# Minibinder mutations at the FliW interface

The target is flagellar assembly factor FliW from an Anaerolineales bacterium.

Target sequence: MMTNPEPALSVELTEDSGSIEFPSGLIGLTEWKRFVLMRHPDGDPLCLLQSLEDTRLSFVLADPRQIIPDYQISLSQADLQALQLLDYNGRKDWLEEGILNPYCILSVQEEPFLVTANLLGPLLVNGKAGIGRQIILSNLGYETRYTLYPAEDLPVALRLSEEGKEQS

Starting binder sequence: MSREEAREAISAIFAAMRVLSKRRKDDPNSRKYFAIMVYLLSAIKKVLIAFNGGEDDEEVERIFEELEELLARI

The two are predicted to dock like this:
């Protein structure tokens, strides 16, 4: 009997669309090529990139423009070809039209507690084509571990939800 | 951990994220709330791994305790 081996707890997350192929994989993970974006209304604007090949492999993502409002994306000819954008009206406004959607990988470090974003290596997704590509924006000064919030200890989450000022 | 316990934990985490998302709209410190939301979604990943793969129960219990404290203050 062939049942879909879905994660037992994916019922709270919904697939955004069909699978997304990353023909070149991700940096450092070139063998993992098939993913799905999963969302929950209460988690907006965050989403989860879940591997279809390893149920324990997933990444927390957000649009990097949530972090850097004028985040800049520069695509080479090879990038445009891989993303099937070479002849998309010959232009330029793929991001504004929602044809290409950018995502950055978000990470939590526990000691010390930090939340970081990989702004240097965003994932770009052409949703209609079902194709993704991770690129490197090496000439724009972006960091792989851009600090979103240098919070102190993990138990300090209670202090973050209150007036967290230490008035000495 | 049972399937129902994991489902309840995940539901509680999303409820917390909803509150934080609303606060981001009204608070100039919205980057704090965004970062806490990232932590909470990362906690969902840990619950999923623990349910499916036998993660350390003590670490998962610590996550649940901190989540409950956060929810009480939101």
């Amino acid at each position: 009997m062939m049942t879909n081996p879905e994660p037992a707890l994916s019922v709270e997350l919904t697939e955004d669309s069909g699978s997304i192929e990353f023909p070149s994989g991700l940096i450092g993970l070139t063998e993992w090529k098939r993913f799905v974006l999963m969302r929950h209304p209460d988690g907006d604007p965050l989403c989860l990139l879940q591997s279809l090949e390893d149920t324990r492999l997933s990444f927390v993502l957000a649009d990097p423009r949530q972090i850097i409002p004028d985040y800049q994306i520069s695509l080479s000819q090879a990038d445009l070809q891989a993303l099937q954008l070479l002849d998309y009206n010959g232009r330029k406004d793929w991001l504004e039209e929602g044809i290409l959607n950018p995502y950055c990988i978000l990470s939590v470090q526990e000691e010390p507690f930090l939340v970081t974003a990989n702004l240097l290596g965003p994932l770009l997704v052409n949703g209609k084509a079902g194709i993704g590509r991770q690129i490197i924006l090496s000439n724009l000064g972006y960091e792989t571990r851009y600090t979103l919030y240098p919070a102190e200890d993990l138990p300090v989450a209670l202090r973050l939800s209150e007036e967290g000022k230490e008035q000495s | 951990m049972s399937r129902e316990e994991a489902r309840e934990a995940i539901s509680a985490i999303f409820a917390a994220m909803r509150v934080l998302s609303k606060r981001r709209k009204d608070d100039p410190n919205s980057r704090k709330y965004f970062a806490i939301m990232v932590y909470l979604l990362s906690a969902i990943k840990k619950v999923l791994i623990a349910f499916n793969g036998g993660e350390d129960d003590e670490e998962v219990e610590r996550i649940f305790e901190e989540l409950e404290e956060l929810l009480a203050r939101i």

All structures and mutation effects described here are computed, and none has been measured in an experiment.

## Around target Leu9, His40 and Leu46

The first mutant changes binder leucine 48 to methionine and is predicted to be neutral. Leu48, on helix 2, rests against target Leu9, and methionine does the same, as suits another flexible, nonpolar side chain. Binder Ile36 and Arg73 lose touch with target Leu160 and Leu158 at no evident cost. The starting design remains the running best.

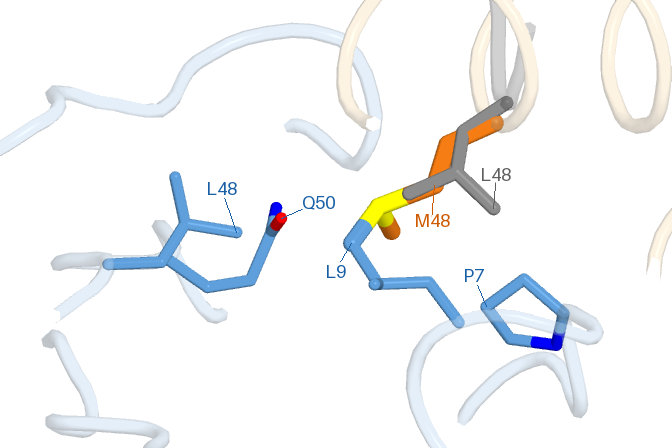
Binder leucine 48 to methionine beside target Leu9, Leu48 and Gln50, with the old side chain in gray, the new one in orange and target residues in blue. These views use one predicted model apiece and draw its polar contacts as dashes; the text follows the consensus of the predictions, so the two can differ.

Changing alanine 6 to proline together with phenylalanine 34 to histidine gives a far poorer predicted binder. The mutant cannot be placed reliably on the target, so its contacts are unknown. In the running best, Ala6 on helix 1 touches target Leu9, while Phe34 on helix 2 lies against the largely hydrophobic cluster of target Pro45, Leu46, Ile67, Leu106 and Leu148. Proline can disrupt a helix, and histidine is a smaller, more polar partner for such a cluster. Either could be responsible, and neither is kept.

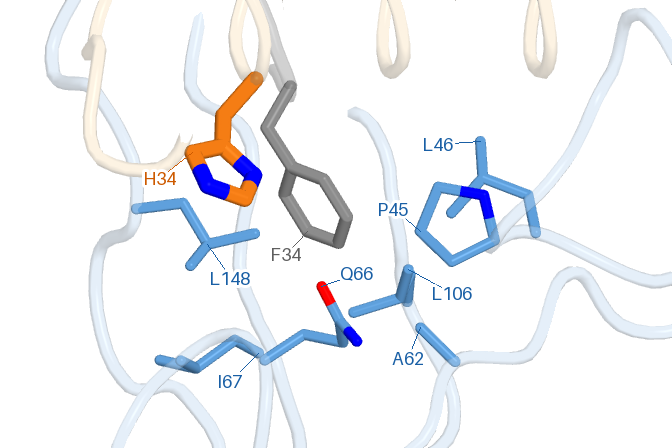
Phenylalanine 34 to histidine, laid onto the earlier pose, near target Pro45, Leu46, Ile67, Leu106 and Leu148.

On its own, phenylalanine 14 to valine is predicted to be deleterious. The Phe14 ring extends from helix 1 across target His40, Asp42 and Gly43, whereas valine reaches only His40. Binder Met37 and Leu41 pick up contacts with target Gly43 and Cys47, but the hold on target Leu154, Leu158 and Leu160 loosens. A short, branched side chain probably covers too little of this surface, and Phe14 stays.

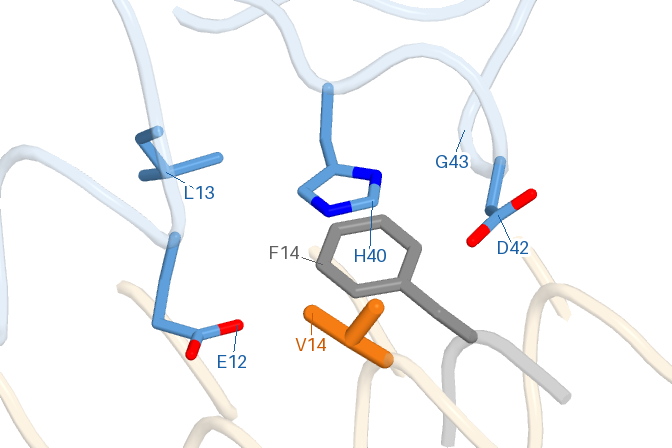
Phenylalanine 14 to valine beside target His40, Asp42 and Gly43.

The next mutant combines arginine 31 to lysine, leucine 48 to tyrosine, glutamate 66 to glycine and glutamate 69 to methionine, with a predicted effect that is neutral. Arg31 on helix 2 hydrogen-bonds to target Tyr146 and leans on Leu148; lysine keeps neither interaction. Tyr48 still meets target Leu9 and also reaches Pro7, while positions 66 and 69 on helix 3 make no lasting target contact before or after. The binder shifts on the target. Gains and losses may cancel here, so no single mutation can be called harmless, and the running best is unchanged.

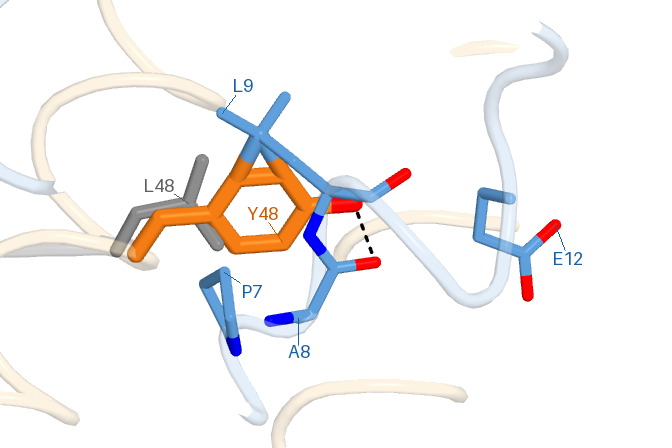
Binder leucine 48 to tyrosine beside target Pro7, Ala8, Leu9 and Glu12.

Phenylalanine 34 to arginine, methionine 37 to glutamate, glutamate 66 to valine and glutamate 69 to phenylalanine are together predicted to be strongly deleterious. No dependable binding pose emerges. Arginine brings a charge to the hydrophobic site that Phe34 occupies. Met37 only grazes the target stretch from Asp42 to Leu46, but a glutamate there could be repelled by Asp42 and Asp44. The two helix 3 mutations replace charged residues that are not engaged with the target. Both mutants lacking Phe34 fare badly, which suggests that the ring matters, although neither tests it alone. This set is dropped.

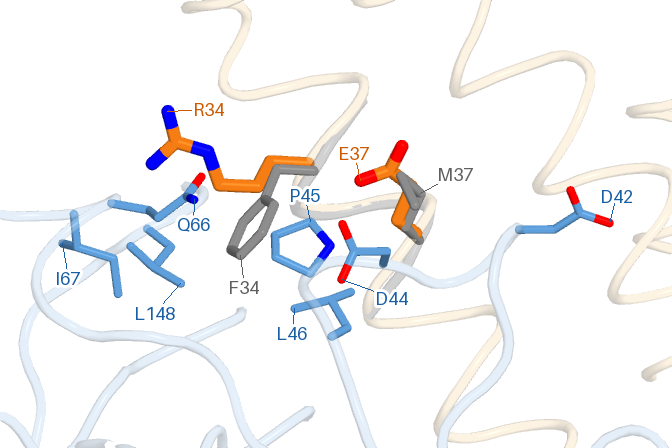
Phenylalanine 34 to arginine and methionine 37 to glutamate near target Asp42, Asp44, Pro45, Leu46, Ile67 and Leu148.

## The target's central strands and their margins

With valine 38 to isoleucine and glutamate 69 to glutamine, the design becomes a better predicted binder. Val38, in the middle of helix 2, sits against target Leu46, Leu106, Val108 and Val115. Isoleucine keeps these partners except Val108, and its extra carbon may fill the nonpolar site more snugly. Elsewhere, binder Leu41 gains target Cys47, Arg62 forms a salt bridge with target Glu110, and Leu70 meets target Leu160, while some contacts, including that of Phe34 with target Leu106, lapse. Position 69 remains off the interface, but removing its charge could act indirectly, so the credit cannot be divided. Both mutations enter the running best.

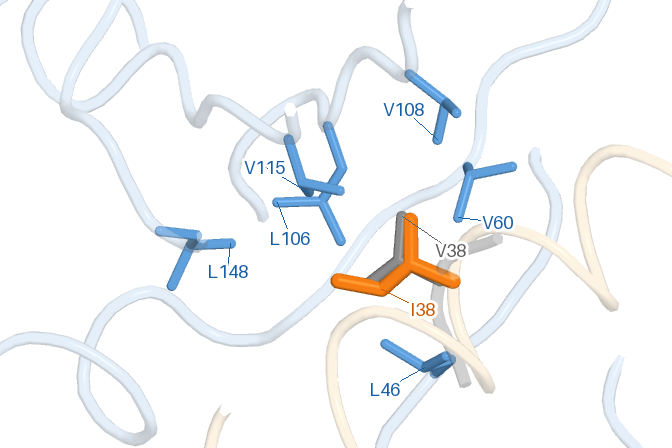
Valine 38 to isoleucine among target Leu46, Val60, Leu106, Val108, Val115 and Leu148.

Pairing phenylalanine 14 to tyrosine with asparagine 52 to leucine is predicted to be highly deleterious. Tyr14 still covers target His40, Asp42 and Gly43, but lacks the contact with Leu13 that Phe14 makes in the running best. Leu52, toward the end of helix 2, touches target Thr55, where asparagine has no steady partner. The pose moves, separating binder Ile10, Arg31 and Lys32 from target Glu12, Leu148 and Ala157, respectively. The local changes look too modest to explain so large a drop, and the displacement may matter more. The pair is not adopted.

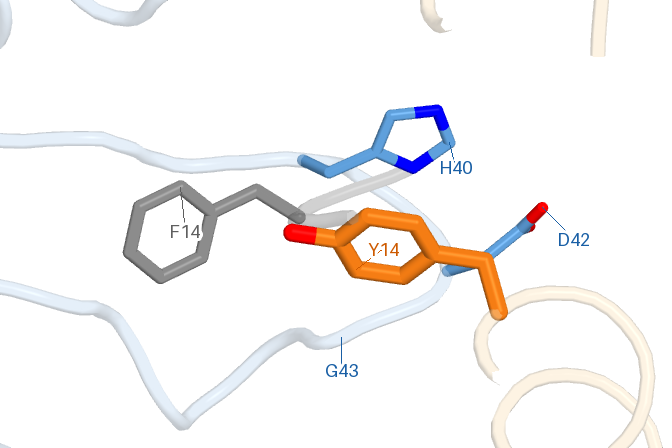
Phenylalanine 14 to tyrosine beside target His40, Asp42 and Gly43, with the old binder laid onto the new pose.

Serine 11 to aspartate plus phenylalanine 51 to arginine yields neither a better nor a poorer predicted binder. Ser11 on helix 1 just brushes target Glu12, and aspartate puts a like charge beside it. Arg51 largely gives up the packing of Phe51 against target Leu9. Both changes look unfavorable, but binder Arg31, Phe34 and Tyr39 gain contacts with target Tyr146, Gln66 and Val108, and binder Glu59 no longer sits close to the similarly charged target Glu110. These adjustments may compensate, or the two mutated sites may simply matter little. The running best stands.

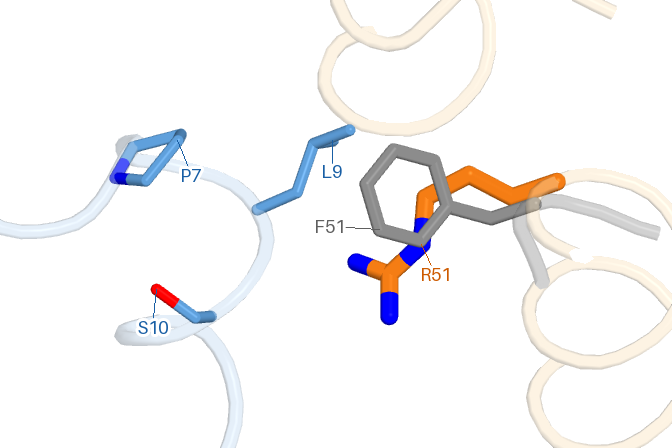
Phenylalanine 51 to arginine near target Pro7, Leu9 and Ser10.

## The target edge from Thr55 to Ser58

A mutant carrying phenylalanine 14 to tyrosine, lysine 45 to arginine, asparagine 52 to leucine and glycine 53 to asparagine is predicted to be beneficial. Like lysine, Arg45 lies along target Leu48 and Ser58 and hydrogen-bonds to the Ser58 backbone, but it also bonds to the serine's side chain. Asn53 hydrogen-bonds to target Thr55 and rests on Arg56, where glycine offers no steady contact. Tyr14 again covers target His40, Asp42 and Gly43, and Leu52 touches both Leu9 and Thr55. Farther away, binder Arg24 and Arg31 gain hydrogen bonds to target Gln66 and Tyr146.

Because Tyr14 and Leu52 fare badly as a pair, the turnaround must involve Arg45, Asn53 or both. Their hydrogen bonds plausibly secure this end of helix 2 against the target's hydroxyl-bearing residues. All four mutations are carried into the running best.

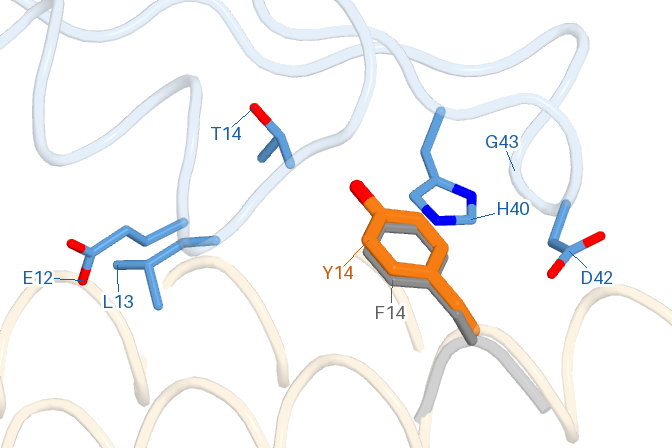
Phenylalanine 14 to tyrosine near target Glu12, Leu13, His40, Asp42 and Gly43.

A better predicted binder results from glutamate 55 to alanine. Glu55, in the binder loop after helix 2, forms a salt bridge with target Arg56, and alanine has no lasting target contact. The binder settles differently: Arg31 now packs against target Tyr149, and both Arg31 and Ala35 make backbone hydrogen bonds to that residue. In exchange, Arg31 leaves target Tyr146, Lys32 leaves Tyr149 and Phe34 leaves Gln66. An exposed salt bridge is often worth little because water competes for both charges, and this one may hold the binder in a less favorable position. Ala55 joins the running best.

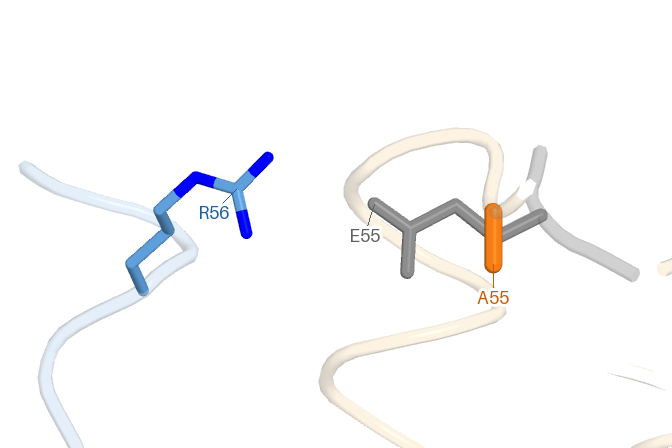
Binder glutamate 55 to alanine beside target Arg56.

Arginine 23 to lysine with isoleucine 49 to phenylalanine makes a poorer predicted binder. Position 23 on helix 1 has no steady target partner with either residue. Ile49 on helix 2 only skims target Thr55, Arg56 and Ser58, while phenylalanine presses on Arg56. Binder Lys32, Phe34 and Phe51 gain contacts, but the backbone hydrogen bonds from Arg31 and Ala35 to target Tyr149 disappear. Added bulk near one end of the helix may disturb the fit at the other. Neither mutation is retained.

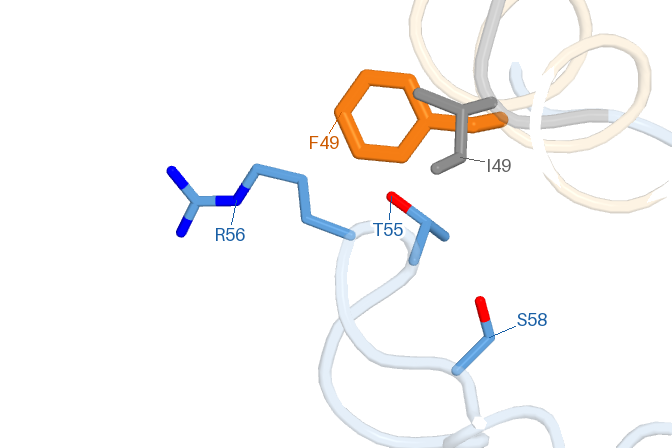
Isoleucine 49 to phenylalanine beside target Thr55, Arg56 and Ser58.

## Along binder helices 2 and 3

The predicted effect of leucine 41 to alanine is deleterious. Leu41 reaches from the middle of helix 2 to target Leu46, Cys47, Leu48 and Val60, and alanine retains only Val60. Shortening the side chain probably leaves a gap over this hydrophobic stretch of the target's strands. Binder Arg24 and Arg31 also lose hydrogen bonds to target Gln66, Leu148 and Tyr149, and new packing by Arg31, Lys32 and Ala35 does not make up the difference. The running best keeps Leu41.

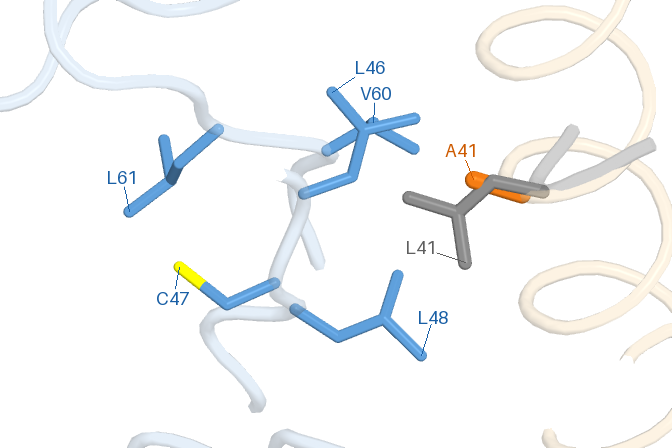
Leucine 41 to alanine over target Leu46, Cys47, Leu48, Val60 and Leu61.

Mutating alanine 72 to glutamate also produces a poorer predicted binder. Neither residue, near the end of helix 3, makes steady contact with the target. Even so, the pose changes, and binder Arg24 parts from target Gln66 and Arg31 from Tyr149, while Lys32, Phe34 and Ala35 gain packing. Adding negative charge against an acidic target is a possible cause, but no direct contact explains the result. Ala72 stays.

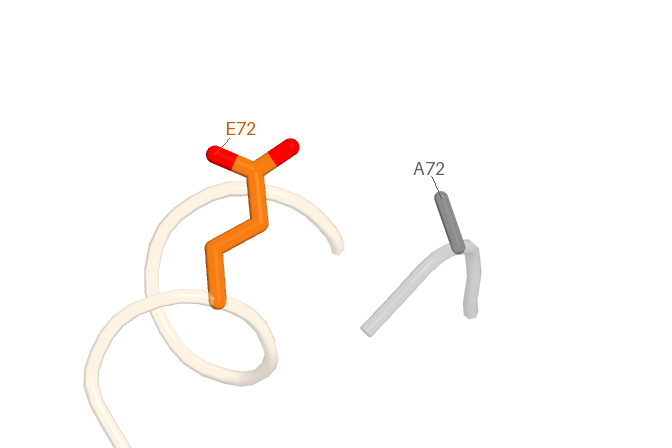
Alanine 72 to glutamate, with the old binder laid onto the new pose and no target residue close enough to be drawn.

Isoleucine 49 to phenylalanine, now made alone, is predicted to be severely deleterious. The ring packs against target Thr55 and Arg56, more closely than isoleucine does, but the binder is displaced. Arg24 loses its hydrogen bond to target Gln66, and Arg31 loses those to Leu148 and Tyr149, despite new packing by Lys32, Ala35 and Tyr39. Phenylalanine thus does harm without Lys23, perhaps by acting as a wedge, though the contacts do not show why the penalty is larger here. Ile49 is retained.

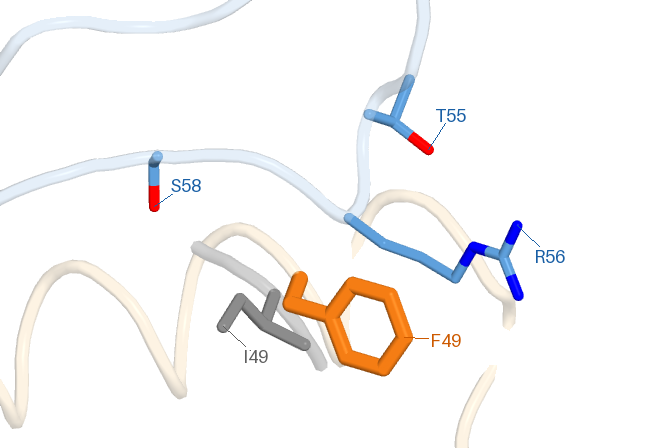
Isoleucine 49 to phenylalanine as a single mutation, beside target Thr55, Arg56 and Ser58.

Tyrosine 39 to arginine leaves a much poorer predicted binder. Tyr39 on helix 2 spans target Glu110, Phe113 and Leu158, whereas arginine touches only Phe113 and forms no salt bridge with Glu110. The pose shifts, again costing the hydrogen bonds of binder Arg24 and Arg31 to target Gln66, Leu148 and Tyr149. A broad aromatic ring seems to suit the phenylalanine and leucine here better than a flexible, charged chain does. The mutation is discarded.

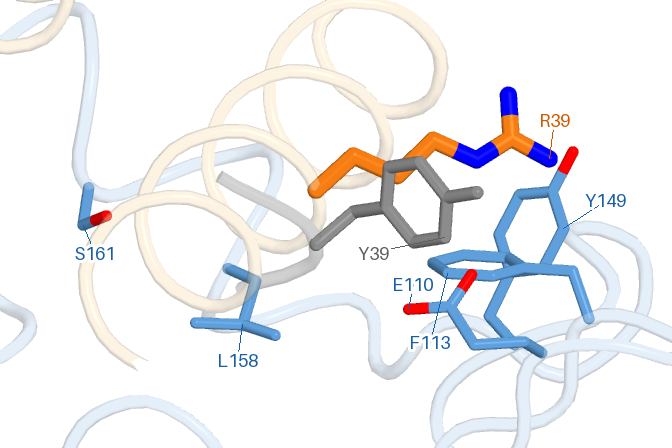
Tyrosine 39 to arginine among target Glu110, Phe113, Tyr149, Leu158 and Ser161.

## What FliW wants from a binder

The best design overall is the running best established by glutamate 55 to alanine. It carries Tyr14, Ile38, Arg45, Leu52, Asn53, Ala55 and Gln69, is a far better predicted binder than the start, and has a confidently modelled interface.

Final binder sequence: MSREEAREAISAIYAAMRVLSKRRKDDPNSRKYFAIMIYLLSAIRKVLIAFLNGADDEEVERIFEELEQLLARI

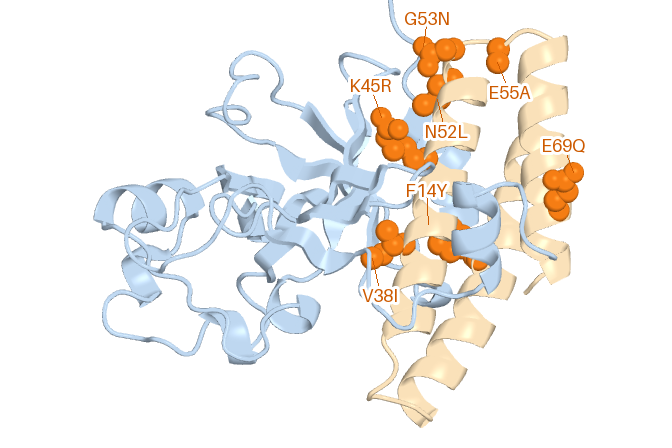
The whole final complex, with the target in pale blue, the binder in pale orange and the side chains that differ from the start as orange spheres.

The predictions favor a binder whose helix 2 presents a nonpolar face to the target's strands. Leu41 needs enough length to cover target Leu46, Cys47, Leu48 and Val60, and the aromatic Tyr39 is preferred to arginine against target Phe113 and Leu158. Phe34 over target Pro45 and Leu46, and Ile38 against Leu46, Leu106, Val108 and Val115, complete this face, although their support comes only from combined mutations. On helix 1, a ring at position 14 covers target His40, Asp42 and Gly43 better than valine does, with no evidence that tyrosine outperforms phenylalanine.

Around that core, the predictions favor hydrogen bonds at both ends of helix 2: Arg45 and Asn53 to target Ser58 and Thr55, and Arg31 and Ala35 to target Tyr149. Binder Lys46 keeps its salt bridge with target Glu110, but position 55 does better as alanine than as a glutamate paired with target Arg56. Binder positions 48 and 51, near target Leu9, appear more tolerant. The changes to avoid are small side chains at 14 and 41, arginine at 39, phenylalanine at 49, glutamate at 72 and, more tentatively, polar or charged residues at 34. Tyr14 and Leu52 are favored together only when accompanied by Arg45 and Asn53.